Designing a nanobody against the conjugal transfer protein TraR

The starting design is a 119-residue nanobody modelled against the helices of TraR, a conjugal transfer protein from Micromonosporaceae.

Starting nanobody: QVQLQESGGGLVQAGGSLRLSCAASGSISIIIRTGWYRQAPGKLRELVAAIVIFGSKFYADSVKGRFTISRDNAKNTVYLQMNSLKAEDTAVYYCNAINIFGEEAPQYWGQGTQVTVSS

Target, possibly one domain of the full protein: MLSRQDQLDALRAVLEEQFQRQTEELTELTVYSGDPERNGYDPHEIATRIATTRQTLAETTQALQRMAEGTYGRCEECQADIPVERLEIRPQARYCVACQRVRSA

The two are predicted to dock like this:
Amino acid sequence: MLSRQDQLDALRAVLEEQFQRQTEELTELTVYSGDPERNGYDPHEIATRIATTRQTLAETTQALQRMAEGTYGRCEECQADIPVERLEIRPQARYCVACQRVRSA
Amino acid sequence: QVQLQESGGGLVQAGGSLRLSCAASGSISIIIRTGWYRQAPGKLRELVAAIVIFGSKFYADSVKGRFTISRDNAKNTVYLQMNSLKAEDTAVYYCNAINIFGEEAPQYWGQGTQVTVSS
């Protein structure tokens, strides 16, 4: 039986994999979009993808920072444990379902 | 802004070793990953090794067991120790740093350092 900490440690590997993919995507977008001979790239679409990737990478980085600080998996509003099944779906989550619902309303 | 300065490249015989250095200066507190890419003539630039702010390391399959990336935070320098070098490691090696916070550019590149491995 995995403890809660063991389950959270497994999510570190998921977040590190996401970090790697997101940095690779960012590099591809910035290296290839700067090539004046590259066909098929719309500058507005590329700028939008760079901005989106930067935001996603920031969320992944901040989740890993919370792991390093020992606060990962706690709702930042109510301080309750975020259910592991919610973190398995969205490892970047900062709020429990209830608090997220209020913030999204 | 971040500035990256590579050093340590050169000519070495197969089986030999080199250590590359990438010294960072400027707004370095917001760098989340530093890595080494290489580009051989006629090939695409490829990621060789990287070290992230949290200490995790990545290596391309072709260099695992032969190359080691490390960081000296006091000197703001990332090293690539390259052992058991092969002719196929011949390339220009580029240091790369990723910064995603603030309004600064998302990536910075060094000018590259040539590594040549002779048979």
């Amino acid at each position: 039986m995995l403890s809660r900490q063991d389950q959270l440690d497994a999510l570190r590997a998921v977040l590190e994999e996401q970090f790697q993919r997101q940095t690779e995507e960012l590099t591809e977008l910035t290296v290839y979009s700067g090539d004046p001979e590259r066909n098929g790239y719309d500058p507005h679409e590329i700028a939008t993808r760079i901005a989106t990737t930067r935001q996603t990478l920031a969320e992944t980085t901040q989740a890993l920072q919370r792991m390093a600080e020992g606060t990962y998996g706690r709702c930042e509003e109510c301080q309750a444990d975020i259910p592991v099944e919610r973190l398995e779906i969205r490892p970047q989550a900062r709020y429990c379902v209830a608090c997220q619902r209020v913030r999204s309303a | 802004q971040v500035q990256l300065q590579e050093s340590g490249g050169g000519l070495v015989q197969a089986g030999g070793s080199l250590r590359l250095s990438c010294a960072a200066s400027g707004s370095i507190s917001i760098i989340i990953r530093t890595g080494w890419y290489r580009q051989a003539p006629g090939k695409l630039r490829e990621l060789v090794a990287a070290i992230v702010i949290f200490g995790s390391k990545f290596y391309a399959d072709s260099v695992k067991g032969r190359f080691t990336i490390s960081r000296d935070n006091a000197k703001n320098t990332v090293y690539l120790q390259m052992n058991s070098l092969k002719a196929e490691d011949t390339a220009v090696y580029y240091c790369n740093a990723i910064n995603i916070f603030g309004e600064e550019a998302p990536q910075y590149w060094g000018q590259g350092t040539q590594v040549t491995v002779s048979s």

Numbering runs sequentially along each chain, without an antibody scheme. The nanobody's CDR1 and CDR2 loops gather around target F19, CDR3 reaches target L26 and the helical stretch from R54 to T61, and framework residues Y37 and W109 meet target T27. All structures and binding effects here are computed, and confirming them would take experiments.

Each trial modifies the parent sequence, the best design so far, and its replacements carry forward only if the prediction improves. Replaced residues always belong to the binder, and the residues they touch belong to the target.

Problem 1. F58 touches target Q20, I98 meets T23, F101 rests on A58 and T61, and E104 forms a backbone hydrogen bond with R54. What does F58→R + I98→V + F101→Y + E104→D do?

Solution. The predicted effect is negative. The variant cannot be placed reliably on the target, so contacts cannot identify the replacement responsible.

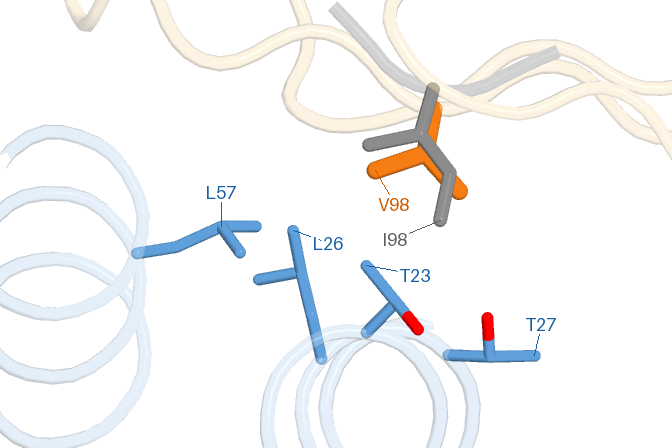
I98→V near target T23, L26, T27 and L57, with the old side chain gray, the new one orange and target residues blue. Throughout, dashed lines are the polar contacts of just the one model drawn; the discussion ignores those that don't recur across predictions.

Problem 2. In CDR3, I100 lies against target L57 and A58. How does I100→F fare?

Solution. It is predicted to weaken binding greatly. No dependable pose emerges, and one possibility is that this parent's interface cannot accommodate the larger, rigid ring.

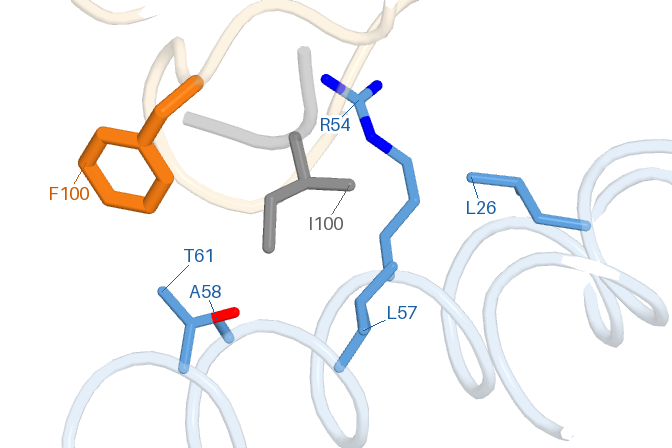
I100→F near target L57, A58 and T61, with the variant laid onto the earlier pose.

Problem 3. In CDR2, F54 touches target T61, L64 and Q65. What follows from adding a hydroxyl with F54→Y?

Solution. Predicted binding is essentially unchanged, and the parent sequence stays. Tyrosine keeps target L64 and Q65 and trades T61 for A68, suggesting that either ring can cover this patch.

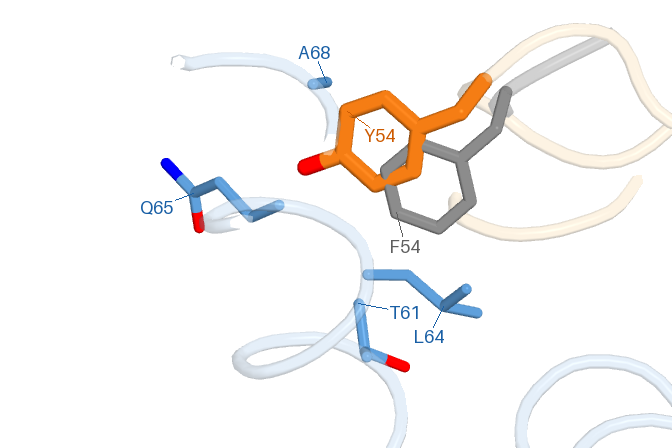
F54→Y beside target T61, L64, Q65 and A68.

Problem 4. I32 touches target F19 and L57, V52 meets F19, F58 meets Q20, and N99 grazes R54. What is the effect of I32→L + V52→N + F58→R + N99→S?

Solution. The set is predicted to improve binding and enters the parent sequence. L32 and N52 keep their predecessors' partners, S99 has no lasting contact, and R58 adds a salt bridge to target E24. Elsewhere, binder L44 gains target D35, while binder R33 and Y37 lose hydrogen bonds. The charge pair plausibly helps, but no replacement is isolated, and R58 was also present in the first trial.

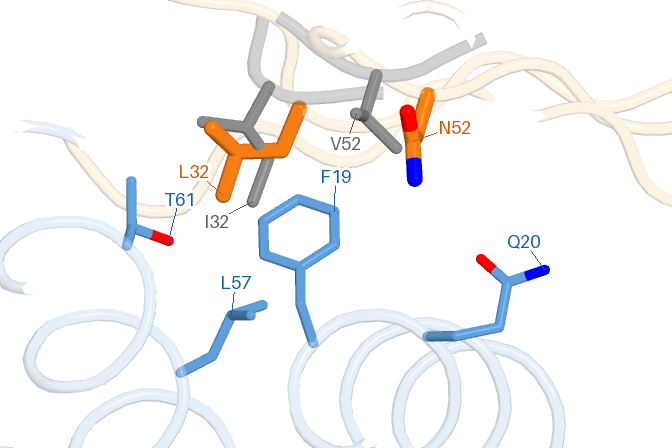
I32→L + V52→N near target F19, Q20 and L57.

Problem 5. A105 in CDR3 only brushes target R54. What happens with A105→V?

Solution. The predicted effect is positive, so V105 carries forward. It forms a backbone hydrogen bond with target R54 and nestles against R54, L57 and A58. The small branched side chain probably fills space that alanine leaves open. Nearby, binder I100 trades target L57 for T61, and binder F101 loses its packing.

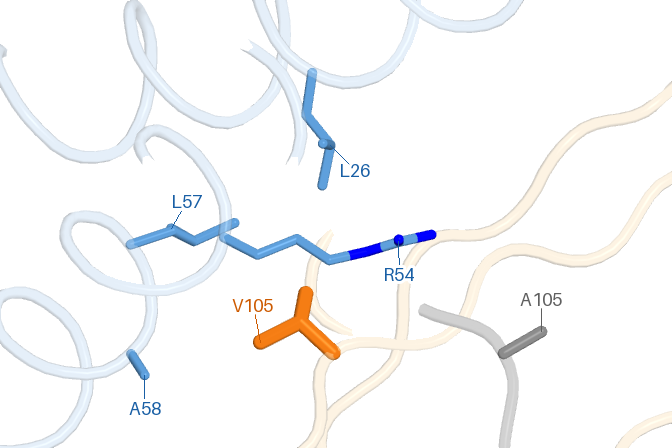
A105→V near target R54, L57 and A58, with the old binder laid onto the new pose.

Problem 6. N52 touches target F19 and hydrogen-bonds to Q20, R58 pairs with E24, N96 hydrogen-bonds to T27, and G102 skims Q62. How does N52→K + R58→K + N96→Y + G102→L fare?

Solution. It is predicted to impair binding severely, and the variant's placement is uncertain. Disturbing several polar contacts while adding bulk may be responsible, though the effects cannot be separated.

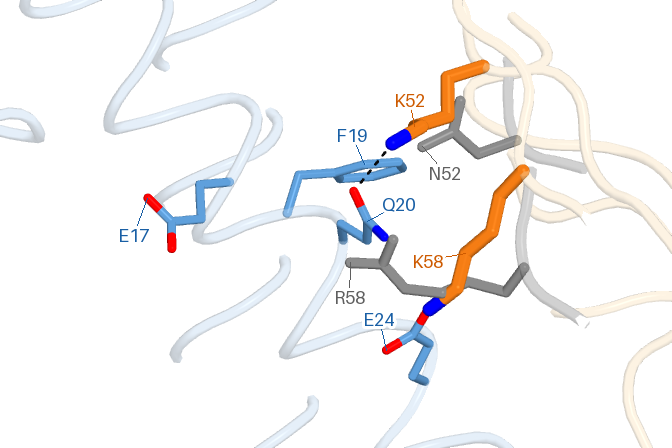
N52→K + R58→K near target F19, Q20 and E24.

Problem 7. N52 meets target F19 and Q20, while F54 now rests on E16, F19 and L64. What does N52→T + F54→Y do?

Solution. The pair is predicted to weaken binding. Y54 keeps the ring's partners, whereas T52 touches target F19 without bonding to Q20. Since F54→Y alone was neutral in an earlier parent, threonine is the likelier cause.

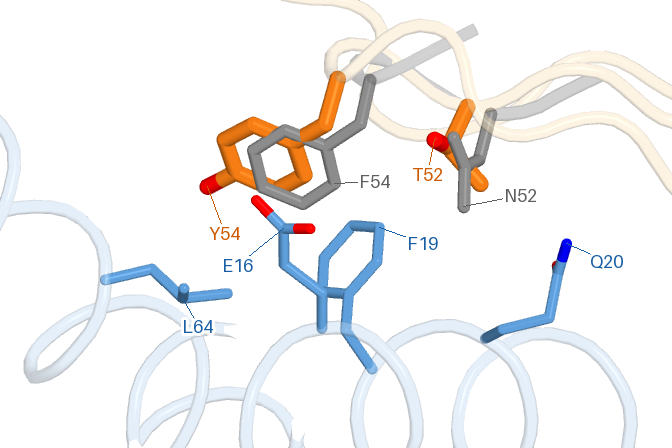
N52→T + F54→Y beside target E16, F19, Q20 and L64.

Problem 8. L32 spans target F19 and L57, and F54 covers E16, F19 and L64. What comes of L32→I + F54→Q?

Solution. The predicted effect is strongly negative. I32 keeps the same partners, but Q54 retains only target L64, and binder I53 also loses target F19. Exchanging a ring for a polar amide probably leaves this hydrophobic patch poorly covered, although I32 may contribute.

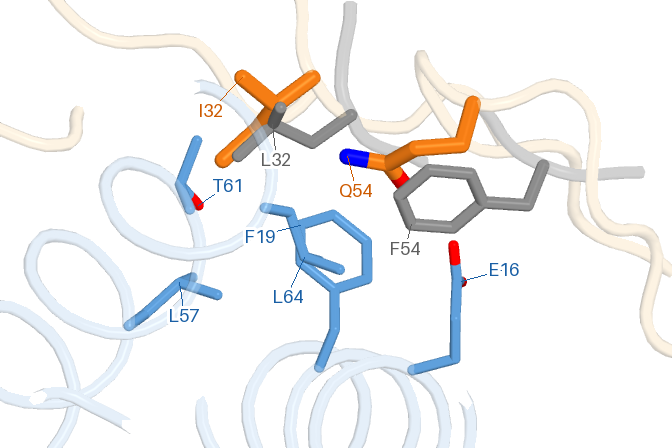
L32→I + F54→Q near target E16, F19, L57 and L64.

Problem 9. K57 has no regular partner, while V105 touches target R54, L57 and A58. How does K57→R + V105→L compare?

Solution. These replacements are predicted to impair binding. R57 merely grazes target Q20, and L105 loses both packing and the backbone hydrogen bond with R54. Leucine may be too long to sit as valine does.

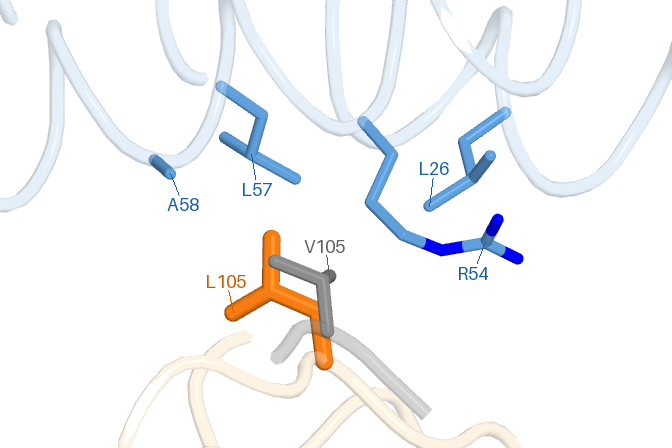
V105→L near target R54, L57 and A58.

Problem 10. I100 now touches target A58 and T61, and Q107 hydrogen-bonds to T27 and T30. What happens with I100→F + Q107→L?

Solution. Together they are predicted to strengthen binding, and both join the parent sequence. F100 extends across target A58, T61, Q62 and Q65, while L107 exchanges the hydrogen bonds for nonpolar contact with L26 and T27. I100→F alone fared very poorly in trial 2, so the ring's fit apparently depends on L107, the replacements adopted in between, or both.

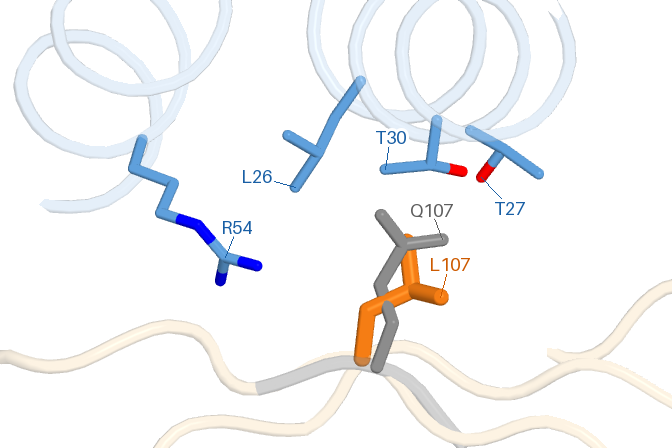
Q107→L beside target L26, T27 and T30.

Problem 11. I30 skims target Q65, S56 skims Q20, R58 pairs with E24, and L107 covers L26 and T27. What is the effect of I30→L + S56→G + R58→Y + L107→V?

Solution. The set is predicted to weaken binding sharply. L30 remains peripheral, G56 and Y58 lack stable contacts, and V107 reaches only target L26. The missing salt bridge and the shorter side chain at 107 are both plausible causes.

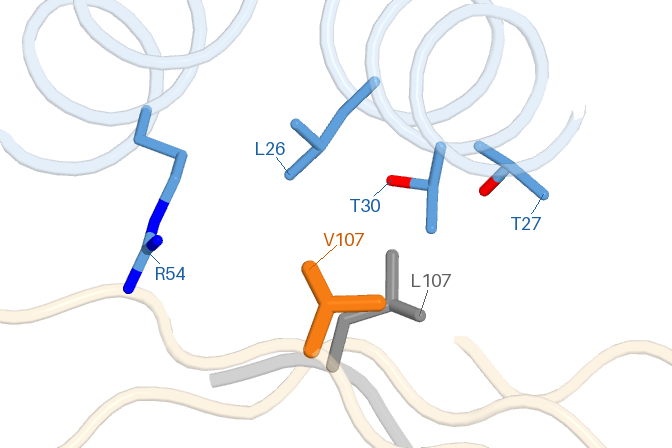
L107→V beside target L26, T27 and T30.

Problem 12. L32 touches target F19 and L57, and N52 meets F19 and bonds to Q20. What does L32→Y + N52→L do?

Solution. The predicted effect is roughly neutral, so neither is kept. Binder Y32 reaches target F19, T61, L64 and Q65, and L52 touches E16 and F19. Broader packing, and a new hydrogen bond from binder R33 to target Q20, may offset the loss of asparagine's bond.

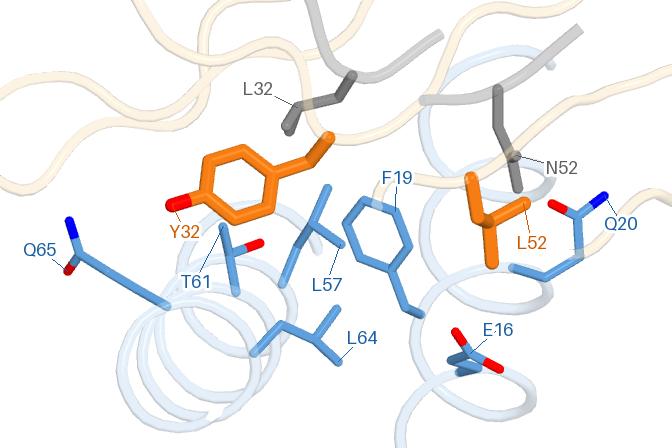
L32→Y + N52→L among target E16, F19, Q20, T61 and L64.

Problem 13. L32 and N52 flank target F19, also meeting L57 and Q20 respectively; R58 pairs with E24; and V105 touches R54, L57 and A58. How does L32→V + N52→H + R58→Y + V105→D fare?

Solution. It is predicted to impair binding greatly, and the nanobody shifts position. H52 preserves the bond to target Q20, but V32 loses L57, Y58 trades the salt bridge for contact with Q20, and D105 disengages. A carboxylate probably suits valine's largely nonpolar site poorly, though it is only one suspect.

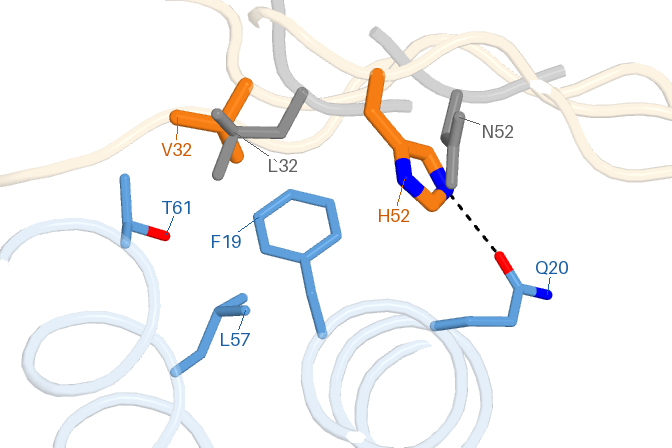
L32→V + N52→H near target F19, Q20 and L57.

Problem 14. S56 makes only glancing contact with target Q20. What follows from S56→V?

Solution. Predicted binding hardly changes, and serine stays. Valine touches target Q20 just as lightly, suggesting that this position contributes little.

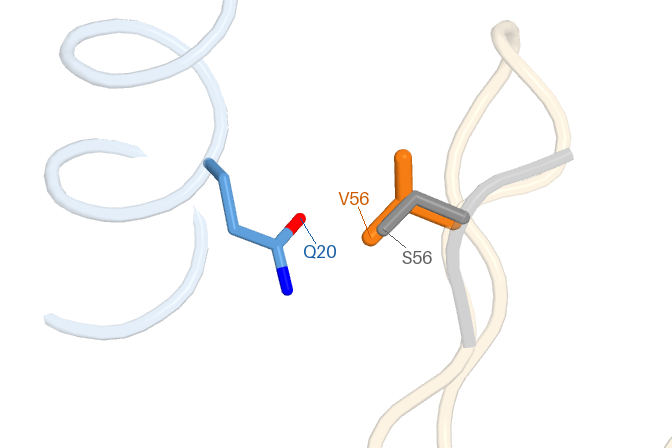
S56→V beside target Q20.

Problem 15. F100 lies across target A58, T61, Q62 and Q65. What happens with F100→R?

Solution. The predicted effect is large and negative, with no trustworthy pose. These target residues offer no negative charge, so flexible, positively charged arginine is probably a poor substitute for the ring.

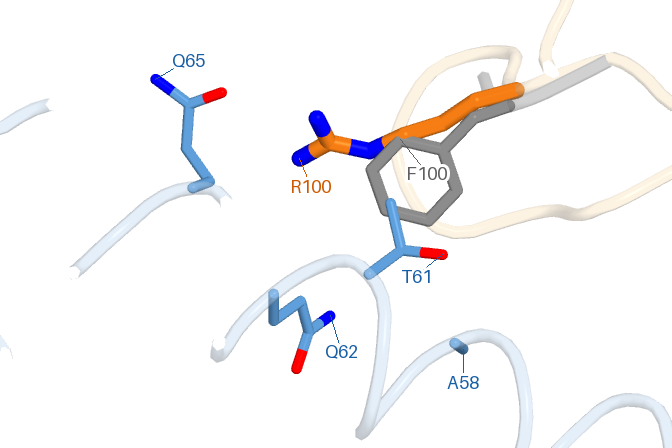
F100→R near target A58, T61, Q62 and Q65.

Problem 16. I53 touches target F19, and E103 brushes A58 and Q62. What does I53→V + E103→F do?

Solution. No appreciable change is predicted, and the parent sequence stands. V53 keeps target F19, while F103 settles against A58 and Q62. The contacts do not explain why the added packing brings no gain.

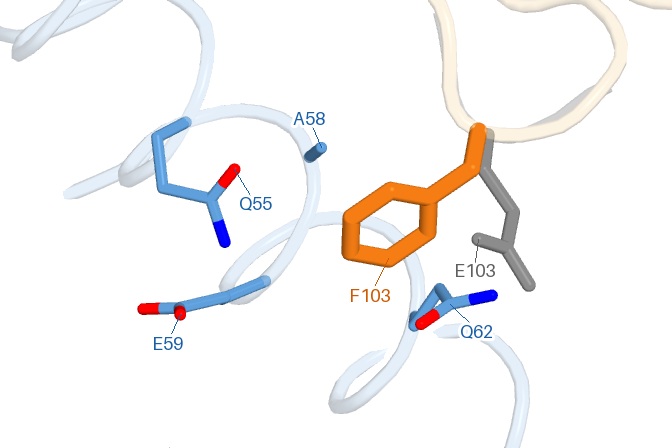
E103→F near target Q55, A58, E59 and Q62.

Problem 17. R33 in CDR1 touches target T23 and E24 and hydrogen-bonds to T27, while P106 grazes R54. How does R33→A + P106→F fare?

Solution. The pair is predicted to improve binding, and both are kept. A33 touches only target T23, and F106 has no consistent partner, so their contacts do not account for the gain. Removing arginine might relieve crowding, or removing proline might relax CDR3.

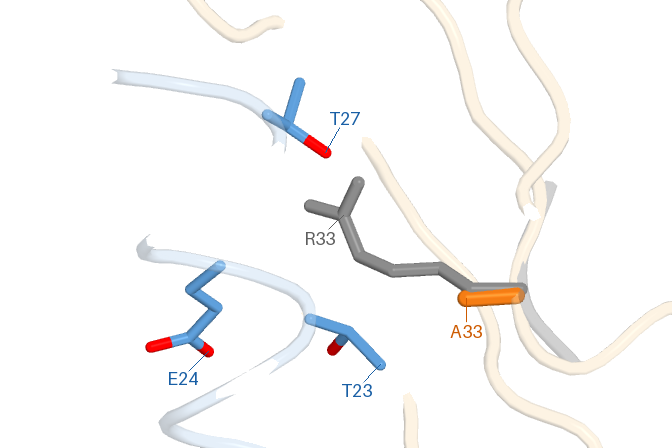
R33→A beside target T23, E24 and T27.

The best design carries I32→L + R33→A + V52→N + F58→R + N99→S + I100→F + A105→V + P106→F + Q107→L. It is predicted to bind far better than the start, and its interface is modelled with confidence.

Final nanobody: QVQLQESGGGLVQAGGSLRLSCAASGSISIILATGWYRQAPGKLRELVAAINIFGSKRYADSVKGRFTISRDNAKNTVYLQMNSLKAEDTAVYYCNAISFFGEEVFLYWGQGTQVTVSS

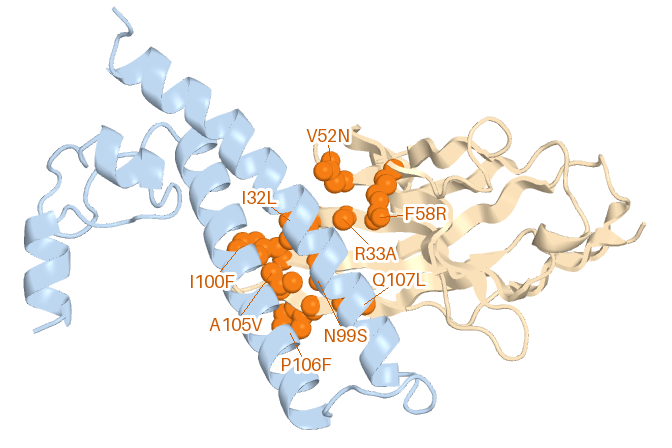
The whole final complex, with the target pale blue, the binder pale orange and side chains that differ from the start as orange spheres.

Against this target, the predictions favor broad nonpolar coverage of the helices. Binder L32, I53 and an aromatic ring at 54 surround target F19. Valine at 105, the only replacement with a predicted gain on its own, fits against target R54, L57 and A58. Binder F100 covers target A58 through Q65, favored in a background that includes L107 against target L26, T27 and T30. Binder I98, Y37 and W109 extend the packing from target T23 to V31. The favored polar partners are binder N52 for target Q20 and binder R58 for target E24, with a small alanine at binder position 33, although none of these is tested alone.

The predictions argue against arginine at binder position 100 and, less directly, against glutamine at 54, tyrosine at 58, leucine or aspartate at 105, and valine at 107. They show little reward for extra hydrophobic bulk at 56 or 103.